# Swapping Residues on a Nanobody Against a UPF0235 Protein

The target is UPF0235 protein SAMN02982931_00507 from Bauldia litoralis, possibly one domain of it.

Target sequence: MARCFRVETGAVTVAVRLTPKASRNAMDGVAALSDGRPVAVARVTTPPADGAANKALSLLLAKTFKVPKSAVSIVSGHTSRLKQVRIEGDPDALSEIIAAWPVLS

Starting nanobody, numbered sequentially along the chain: QVQLQESGGGLVQPGGSLRLSCAASGRTDNIDAMSWFRQAPGKEREFVATALVDDDWEFYADSVQGRFTVSRDNAKNTVYLQMNSLKPEDTAVYYCAITENDEYSDDIAYWGQGTQVTVSS

This is the structural model for those sequences.
């Protein structure tokens, strides 16, 4: 499966599929979308309105990647469940965290 | 509503090349990604390649990696598929597809009518 992230200088950018209004906040793993792209599958309990789901996603990712909240930014897809999220940090360390995630079917 | 028009299919010998095009028209302001799928006789439609509209990020099926290149022209809302080193198993109807920005769905929103690619000696 192709990677759901790309490496940049001092960061990774992760393709994320976000499900709002879920029962809990979680990173579930990596899956392929209907258009074949690999994505990190995330769930947050908040609705999408007023940026609440985006804020919850940013907090979830900061905890998951063990980076400050300020190191996480949504760079595209602010009004879409399909988002690109930039995470500042050591790309090798960040990539290893993603590599440990289950591949969903 | 979005309309998709594929072109560029045809008959080619093994090892040959073809370039497919797909132009999107209509309400194209909400496109997230443009994709290629293919369906061989008696098989299910399968993913080939996807290009994001607002980024230079492309994705490929394992069976075509290194041989096919997807690209796009955002000014024309057109996606291309350059197919090199073609094999008989690449014979299929090739479909263009669009994914739209949506808070609740990541399903394919629109499909083209398809263009036939036949790889035969």
């Amino acid at each position: 499966m192709a990677r759901c992230f790309r490496v940049e200088t001092g960061a990774v950018t992760v393709a994320v599929r976000l499900t709002p209004k879920a029962s809990r906040n979680a990173m579930d793993g990596v899956a392929a979308l209907s258009d074949g792209r690999p994505v990190a599958v995330a769930r947050v309990t908040t609705p999408p309105a007023d940026g609440a789901a985006n804020k919850a996603l940013s907090l979830l990712l900061a905890k998951t990647f063990k980076v400050p909240k300020s190191a996480v930014s949504i760079v595209s897809g602010h009004t879409s469940r399909l988002k690109q999220v930039r995470i500042e940090g050591d790309p090798d360390a960040l990539s290893e965290i993603i590599a440990a995630w289950p591949v969903l079917s | 509503q979005v309309q998709l028009q594929e072109s560029g299919g045809g008959l080619v010998q093994p090892g040959g090349s073809l370039r497919l095009s797909c132009a999107a028209s209509g309400r194209t302001d909400n496109i997230d990604a443009m994709s290629w799928f293919r369906q061989a006789p008696g098989k299910e439609r399968e993913f080939v390649a996807t290009a994001l509209v607002d980024d230079d990020w492309e994705f490929y099926a394992d069976s075509v990696q290194g041989r096919f290149t997807v690209s796009r022209d955002n000014a024309k809302n057109t996606v291309y598929l350059q197919m090199n080193s073609l094999k008989p198993e690449d014979t299929a109807v090739y479909y263009c597809a669009i994914t739209e920005n949506d808070e609740y769905s990541d399903d394919i929103a629109y499909w083209g009518q398809g263009t036939q690619v036949t790889v035969s000696s």

Every structure and every ranking below comes from computed predictions of the interface, not from measured binding.

## Glu103Tyr

Problem: Glu103 sits in the nanobody's CDR3 loop, where it rests against the target's Pro48 and Thr79. This round swaps it for tyrosine. What does an aromatic ring do in place of a short acid?

Solution: The swap is predicted to improve binding, and it becomes the baseline. Tyr103 reaches Pro20, Pro48, Thr79, Ser80, Arg81 and Lys83 on the target, and hydrogen-bonds to Asn54 and Lys83. The likely reason is size plus polarity: the ring covers more surface, while the hydroxyl can still hydrogen-bond. One contact goes elsewhere, the hydrogen bond from the binder's Asp55 to the target's Gln84.

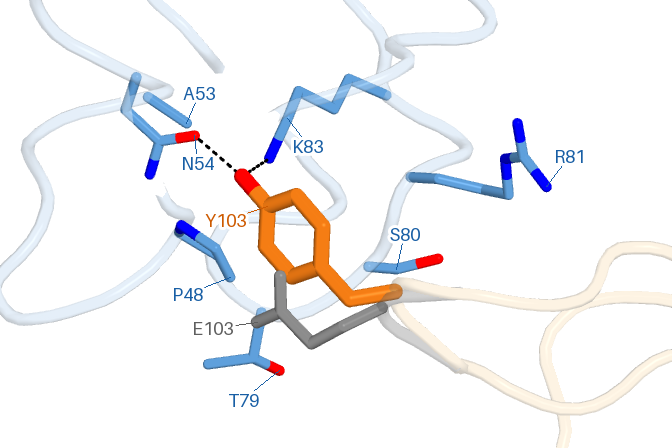
Close-up of Glu103Tyr, old side chain gray and new one orange, with target residues including Pro48, Asn54, Thr79 and Lys83 in blue. These views use one predicted model apiece and draw its polar contacts as dashes; the text goes by what most predictions agree on, which may be fewer bonds.

## Tyr104Glu

Problem: Next door in CDR3, Tyr104 hydrogen-bonds to the target's Arg81 through its backbone. The swap puts a negative charge beside that arginine. Does the charge help?

Solution: The variant ranks lower, so Tyr104 stays. Glu104 makes only slight contact with Arg81, and the backbone pairing between the binder's Asp102 and Arg81 disappears, as does Tyr103's bond to Asn54. Some new hydrogen bonds form nearby, including one from the backbone of Tyr103 to Arg81. Presumably the acid gains too little from Arg81 to pay for the disturbed loop.

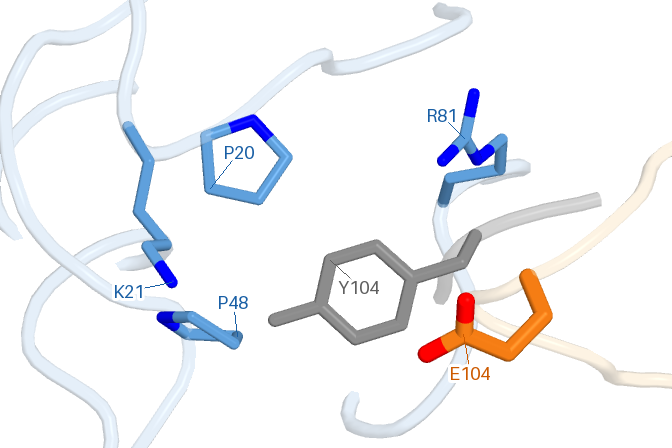
Close-up of Tyr104Glu with the target's Pro20, Lys21, Pro48 and Arg81.

## Asp54Ser

Problem: Asp54, in CDR2, has no lasting contact with the target. What changes if a small, uncharged serine replaces it?

Solution: Binding is predicted to improve, and Ser54 joins Tyr103 in the baseline. The serine hydrogen-bonds to the target's Gln84, which is also polar and uncharged. A plausible reading is that a neutral hydroxyl suits this neighbor better than a full negative charge does.

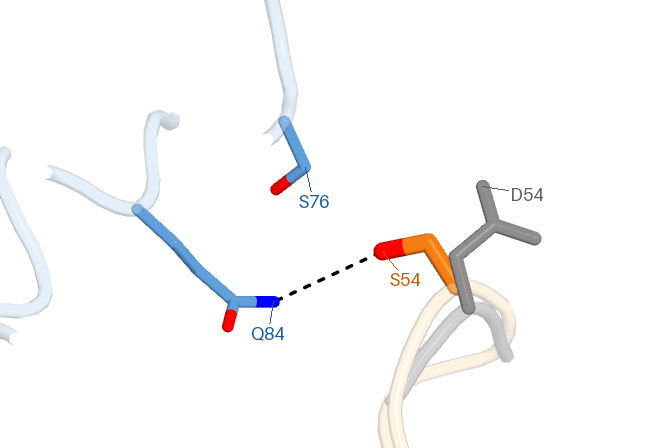
Close-up of Asp54Ser with the target's Ser76 and Gln84.

## Asp32Ile

Problem: Asp32, in CDR1, forms a salt bridge with the target's Arg37. Can a greasy side chain of similar reach stand in for it?

Solution: This round ranks far lower, and the baseline is unchanged. Ile32 hardly meets Arg37, and contacts farther away also go: Ser54 to Gln84, Asn101 to Ser80, and the backbone pairing of Asp102 with Arg81. The simplest inference is that isoleucine, having no charge, leaves Arg37 without its partner.

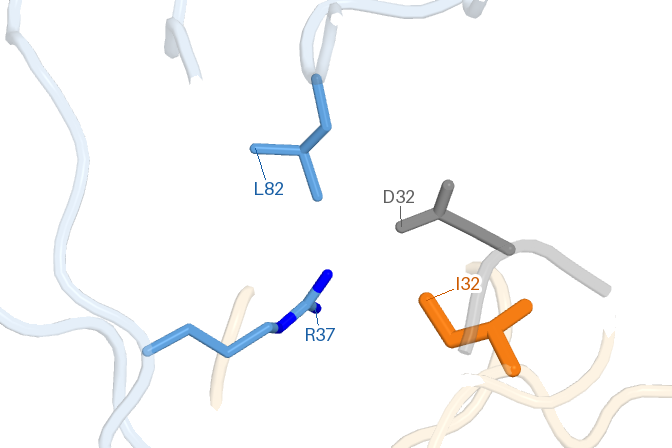
Close-up of Asp32Ile with the target's Arg37 and Leu82.

## Thr50Lys with Ile108Leu

Problem: Two swaps arrive together. Thr50, in CDR2, uses its side chain to hydrogen-bond to the backbone of the target's Asp35; Ile108, in CDR3, lies against Ser34 and Asp35. How does the interface take a long positive side chain alongside a reshaped greasy one?

Solution: The pair is predicted to impair binding severely. The model settles on no reliable placement for this variant, so there are no new contacts to interpret, and the blame can't be divided between the two swaps.

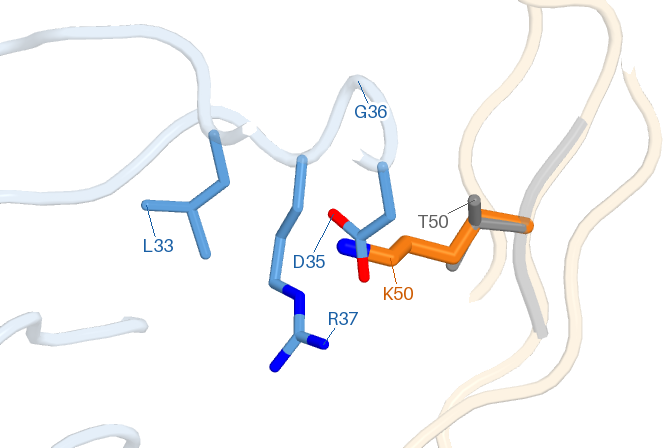
Close-up of Thr50Lys, the variant laid onto the earlier design's pose, with the target's Leu33, Asp35, Gly36 and Arg37.

## Asp102Leu

Problem: Asp102, in CDR3, pairs with the target's Arg81, backbone to backbone. Does it matter which side chain this residue carries?

Solution: Hardly, by this prediction: the variant ranks about level with the baseline, which is kept. Leu102 preserves the pairing with Arg81 and adds a backbone hydrogen bond to Ser80. Since the backbone makes these contacts, it makes sense that exchanging an acid for a greasy side chain changes little.

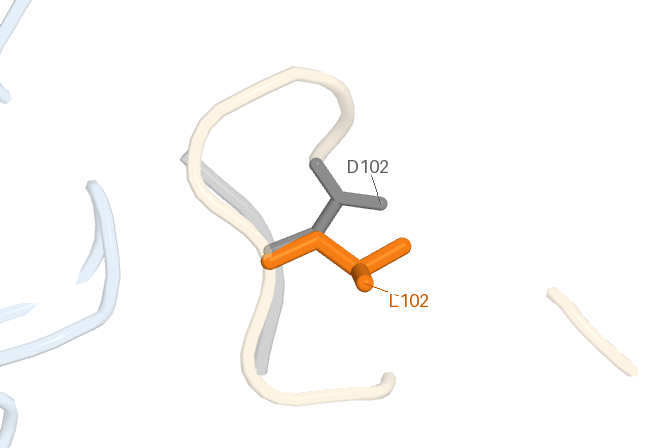
Close-up of Asp102Leu, with no target residue near enough to be drawn.

## Tyr103Glu with Tyr104Val

Problem: This round returns the original glutamate to position 103 and puts valine at 104. In the baseline, Tyr103 has its broad contact from Pro20 to Lys83 and its bonds to Asn54 and Lys83, while Tyr104 bonds to Arg81 through its backbone. What survives?

Solution: The double swap ranks lower. Val104 keeps the backbone bond to Arg81, but Glu103 retains contact only with Thr79, and Ser54 loses its bond to Gln84. The shrunken contact at 103 probably contributes, though the pairing leaves valine's own share unknown.

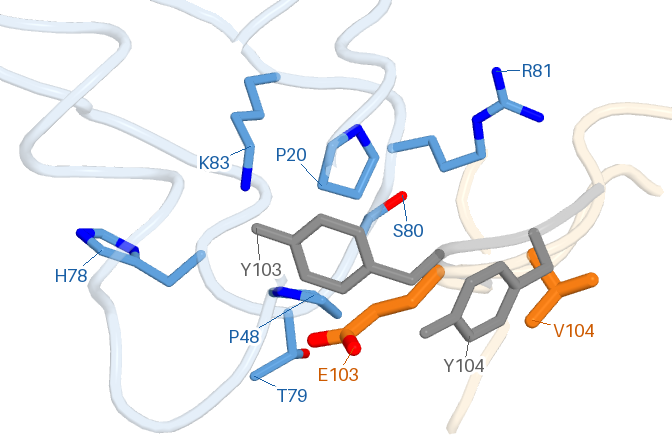
Close-up of Tyr103Glu and Tyr104Val with target residues including Pro20, Pro48, Thr79, Arg81 and Lys83.

## Ser35Val

Problem: Ser35, in CDR1, only grazes the target's Asp35. Would a bulkier, greasy valine make better use of the spot?

Solution: Binding is predicted to be impaired. Val35 does press more fully against Asp35, yet the binder's Thr99 loses its hydrogen bond to that same residue. Greasy contact with a charged side chain is likely a poor exchange for a polar bond.

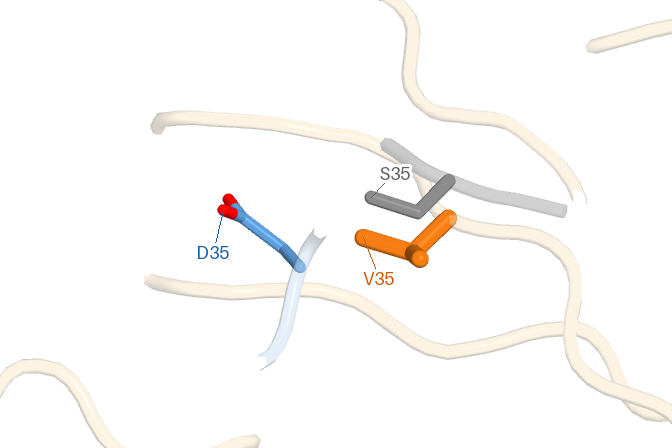
Close-up of Ser35Val with the target's Asp35.

## Tyr103Arg

Problem: Tyr103 is tested again, this time against arginine, which is long, flexible and positively charged. Can length replace the aromatic ring?

Solution: The variant ranks lower, and tyrosine stays. Arg103 hydrogen-bonds to the backbone of Pro48 and touches Pro48 and Thr79, but the rest of tyrosine's contact is gone. Its positive charge is probably unwelcome near the target's Arg81 and Lys83.

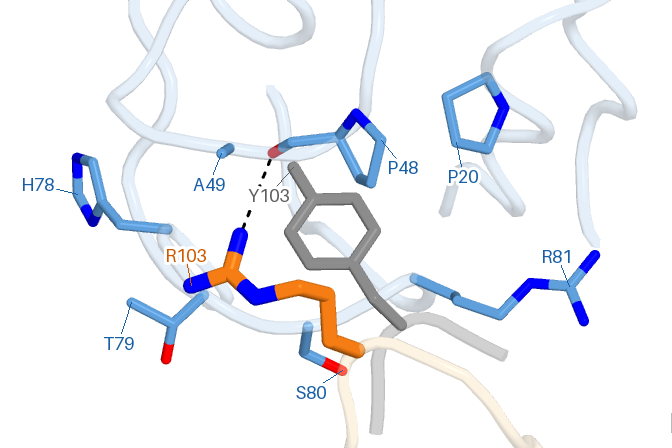
Close-up of Tyr103Arg with target residues including Pro20, Pro48, Thr79 and Arg81.

## Leu52Trp

Problem: Leu52, in CDR2, leans on the target's Arg37. Tryptophan is much larger. Does more surface bring a better rank?

Solution: The rank is essentially unchanged, so leucine remains. Trp52 spreads over Ala15, Arg37, Leu82, Lys83 and Gln84, and Asp32, Ala33 and Thr50 gain contacts too. The contacts alone don't explain why so much added surface earns nothing; some hidden cost may offset it.

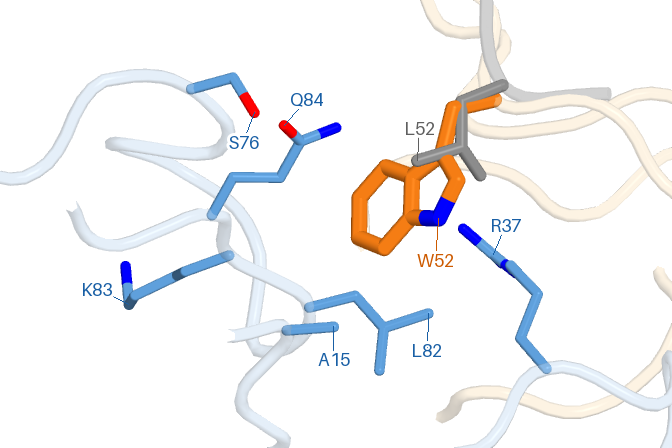
Close-up of Leu52Trp with target residues including Ala15, Arg37, Leu82 and Gln84.

## Tyr103Lys

Problem: Lysine is the other long, positive candidate for position 103, where Tyr103 still holds its wide patch. Does it fare differently from arginine?

Solution: It too is predicted to impair binding. Lys103 makes only light contact with Pro48, Thr79, Ser80 and Arg81, and Ser54 loses its bond to Gln84. As with arginine, a slim positive chain seems a poor match for a patch containing Arg81 and Lys83.

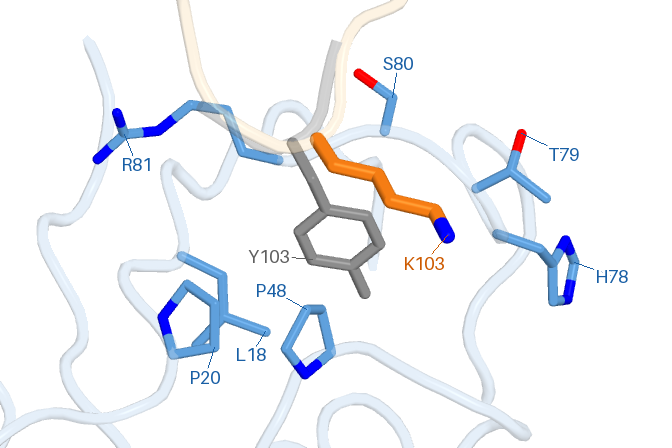
Close-up of Tyr103Lys with target residues including Pro20, Pro48, Thr79 and Arg81.

## Tyr103Pro with Tyr104Glu

Problem: Proline now replaces Tyr103 and its broad contact, while glutamate returns at 104 in place of the tyrosine whose backbone bonds to Arg81. How does CDR3 cope?

Solution: The pair ranks lower. Pro103 and Glu104 each make only faint contact, and Asp102 loses its backbone pairing with Arg81. Glutamate at 104 already ranks lower alone; proline, small and without a hydroxyl, probably adds to the loss, but this round can't isolate its effect.

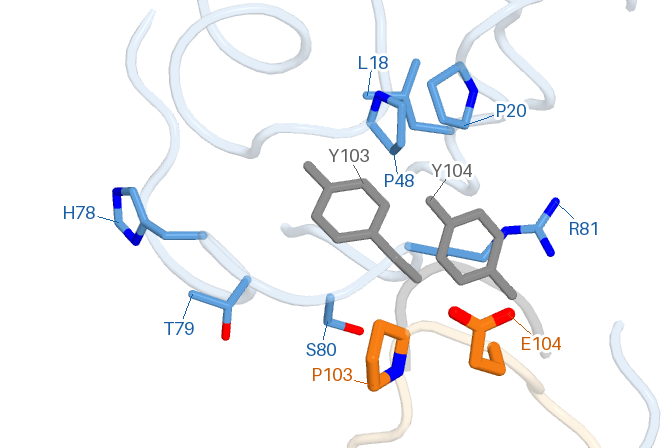
Close-up of Tyr103Pro and Tyr104Glu with target residues including Pro20, Pro48, Thr79 and Arg81.

## Ser35Ala with Phe59Tyr

Problem: Two modest changes come together. Ser35 grazes the target's Asp35, and Phe59, in CDR2, covers Arg37 and Pro38. One swap removes a hydroxyl and the other adds one. Do they matter?

Solution: The drop is large: the variant ranks far lower. Oddly, both new residues touch what the old ones touched. The losses lie elsewhere, in Asp55's salt bridge with Arg6, Ser54's bond to Gln84 and Trp57's contact with Ala15. Why such small changes would cause this is unclear, as is which swap is responsible.

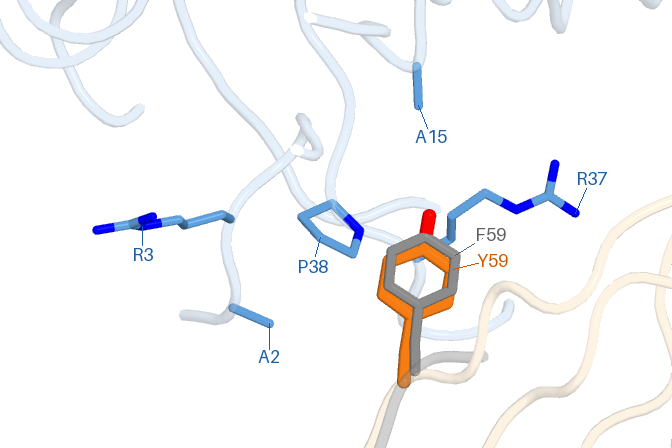
Close-up of Phe59Tyr with target residues including Arg3, Ala15, Arg37 and Pro38.

## Asp106Asn

Problem: Asp106, in CDR3, forms a salt bridge with the target's Arg17 and also touches Arg81 and Leu82. Asparagine is nearly the same size but neutral. Is shape enough?

Solution: Apparently not, since binding is predicted to be strongly impaired. Asn106 touches Leu33 and Leu82 but loses both arginines, and several neighboring contacts vanish. With size almost constant, the missing negative charge is the natural suspect.

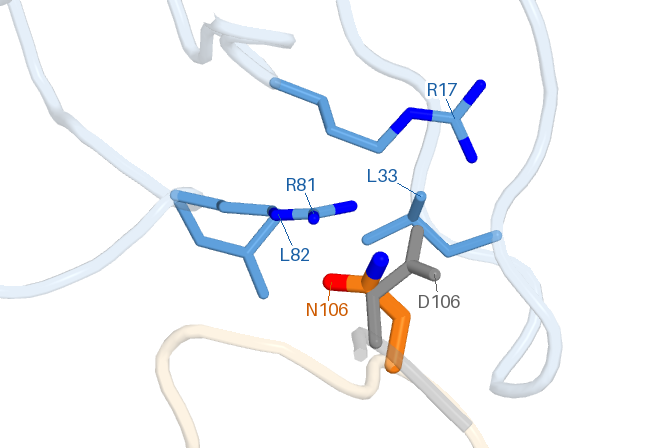
Close-up of Asp106Asn with the target's Arg17, Leu33, Arg81 and Leu82.

## Asp32Asn with Tyr103Asp

Problem: Asp32, the salt-bridge partner of Arg37, becomes neutral asparagine, while Tyr103 gives up its wide contact for a short acid. What does the pair do?

Solution: It ranks far lower. Asn32 still hydrogen-bonds to Arg37, but Asp103 only skims Thr79, Ser80 and Arg81. Lost charge at 32 and lost size at 103 are both reasonable causes, and the round doesn't separate them.

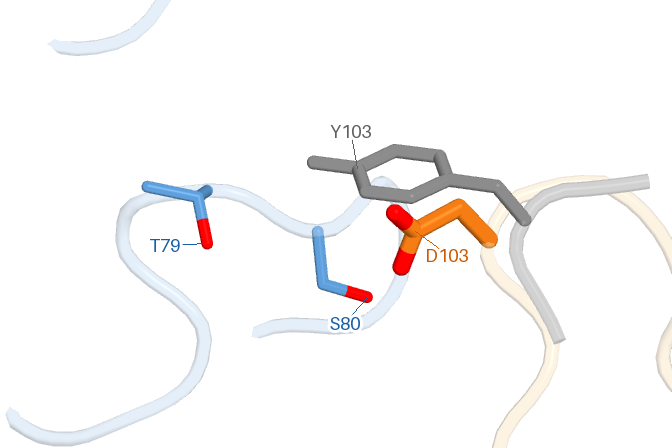
Close-up of Tyr103Asp, the old binder laid onto the new pose, with the target's Thr79 and Ser80.

## Asp55Asn with Glu58Thr

Problem: Two CDR2 acids become neutral. Asp55 forms a salt bridge with the target's Arg6, while Glu58 has no lasting contact. Is giving up that salt bridge costly?

Solution: The pair is predicted to improve binding, so Asn55 and Thr58 join Tyr103 and Ser54 in the baseline. Asn55 hydrogen-bonds to Gln84, Ser54 turns to Ser76, and Thr58 bonds to Arg6 through its backbone. Perhaps neutral polar groups suit this polar patch better, but the two swaps share the credit.

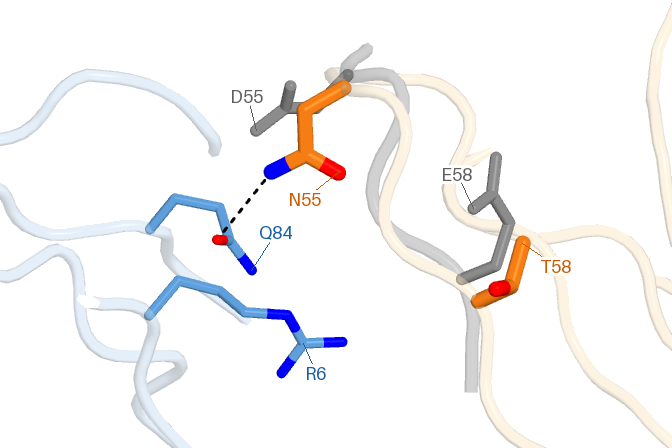
Close-up of Asp55Asn and Glu58Thr with the target's Arg6 and Gln84.

## Asp102Asn with Ile108Arg

Problem: Asp102 now has backbone bonds to both Ser80 and Arg81, and Ile108 lies against Ser34 and Asp35. Asparagine and arginine take their places. Can arginine exploit the nearby Asp35?

Solution: The variant ranks far lower. Arg108 finds no lasting contact, and Asn102 keeps only a trace of Arg81. Long, charged arginine may fit poorly where compact isoleucine sat, but the joint test leaves that unproven.

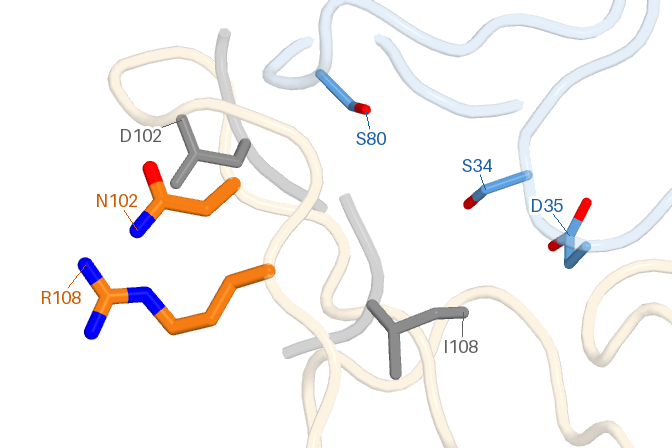
Close-up of Asp102Asn and Ile108Arg with the target's Ser34, Asp35 and Ser80.

## Tyr103Ser

Problem: Tyr103 now touches Ala53 as well as its earlier neighbors. Serine keeps a hydroxyl but drops the ring. Is the hydroxyl enough?

Solution: No: the swap is predicted to impair binding greatly. Ser103 has just a backbone hydrogen bond to Arg81, and Asp102's pairing with that residue is lost. Serine is probably too small to cover the patch.

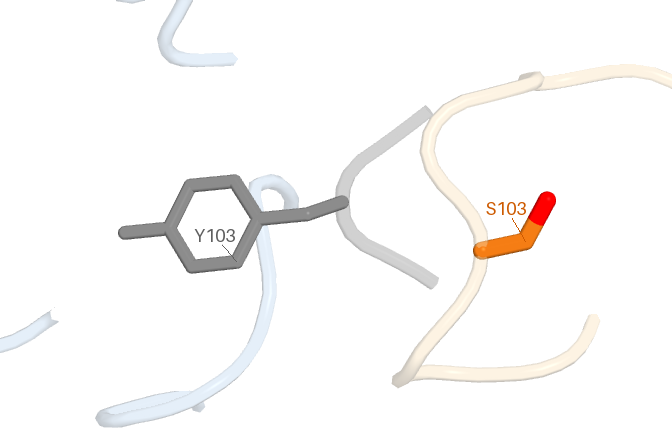
Close-up of Tyr103Ser, the old binder laid onto the new pose, with no target residue near enough to be drawn.

## The Final Design

The best design overall carries Glu103Tyr, Asp54Ser, Asp55Asn and Glu58Thr, and it ranks far higher than the start.

Final nanobody, numbered as before: QVQLQESGGGLVQPGGSLRLSCAASGRTDNIDAMSWFRQAPGKEREFVATALVSNDWTFYADSVQGRFTVSRDNAKNTVYLQMNSLKPEDTAVYYCAITENDYYSDDIAYWGQGTQVTVSS

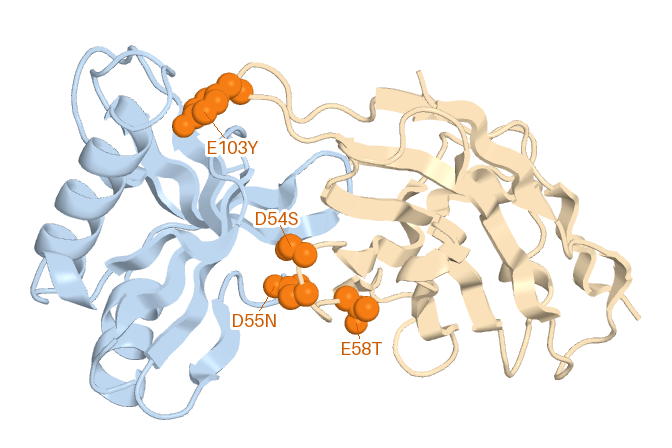
The whole final complex, target pale blue and binder pale orange, with the side chains that differ from the start shown as orange spheres.

## What This Target Wants from a Binder

The predictions favor a large aromatic side chain with a polar tip at position 103, covering the patch from Pro20 to Lys83. Alone, arginine, lysine and serine all rank lower there; glutamate, aspartate and proline do so alongside other swaps. Neither charge, length nor a hydroxyl by itself replaces tyrosine.

They also favor keeping the acids that face arginines: Asp32 toward Arg37 and Asp106 toward Arg17. Neutral replacements tested singly, isoleucine at 32 and asparagine at 106, rank far lower. Not every salt bridge is precious, though. Around Gln84 and Ser76, small neutral polar residues do well: Ser54 on its own evidence, Asn55 only together with Thr58.

Where the backbone makes the contact, the side chain can be freer, as leucine at 102 suggests, but not without limit: glutamate at 104 ranks lower. At 52, extra bulk brings no predicted gain. At 35, valine is best avoided, and alanine is doubtful because it was tried only with Phe59Tyr. Changes at 50 and 108 appear only within pairs that rank far lower, so caution is sensible there, and firm rules are not.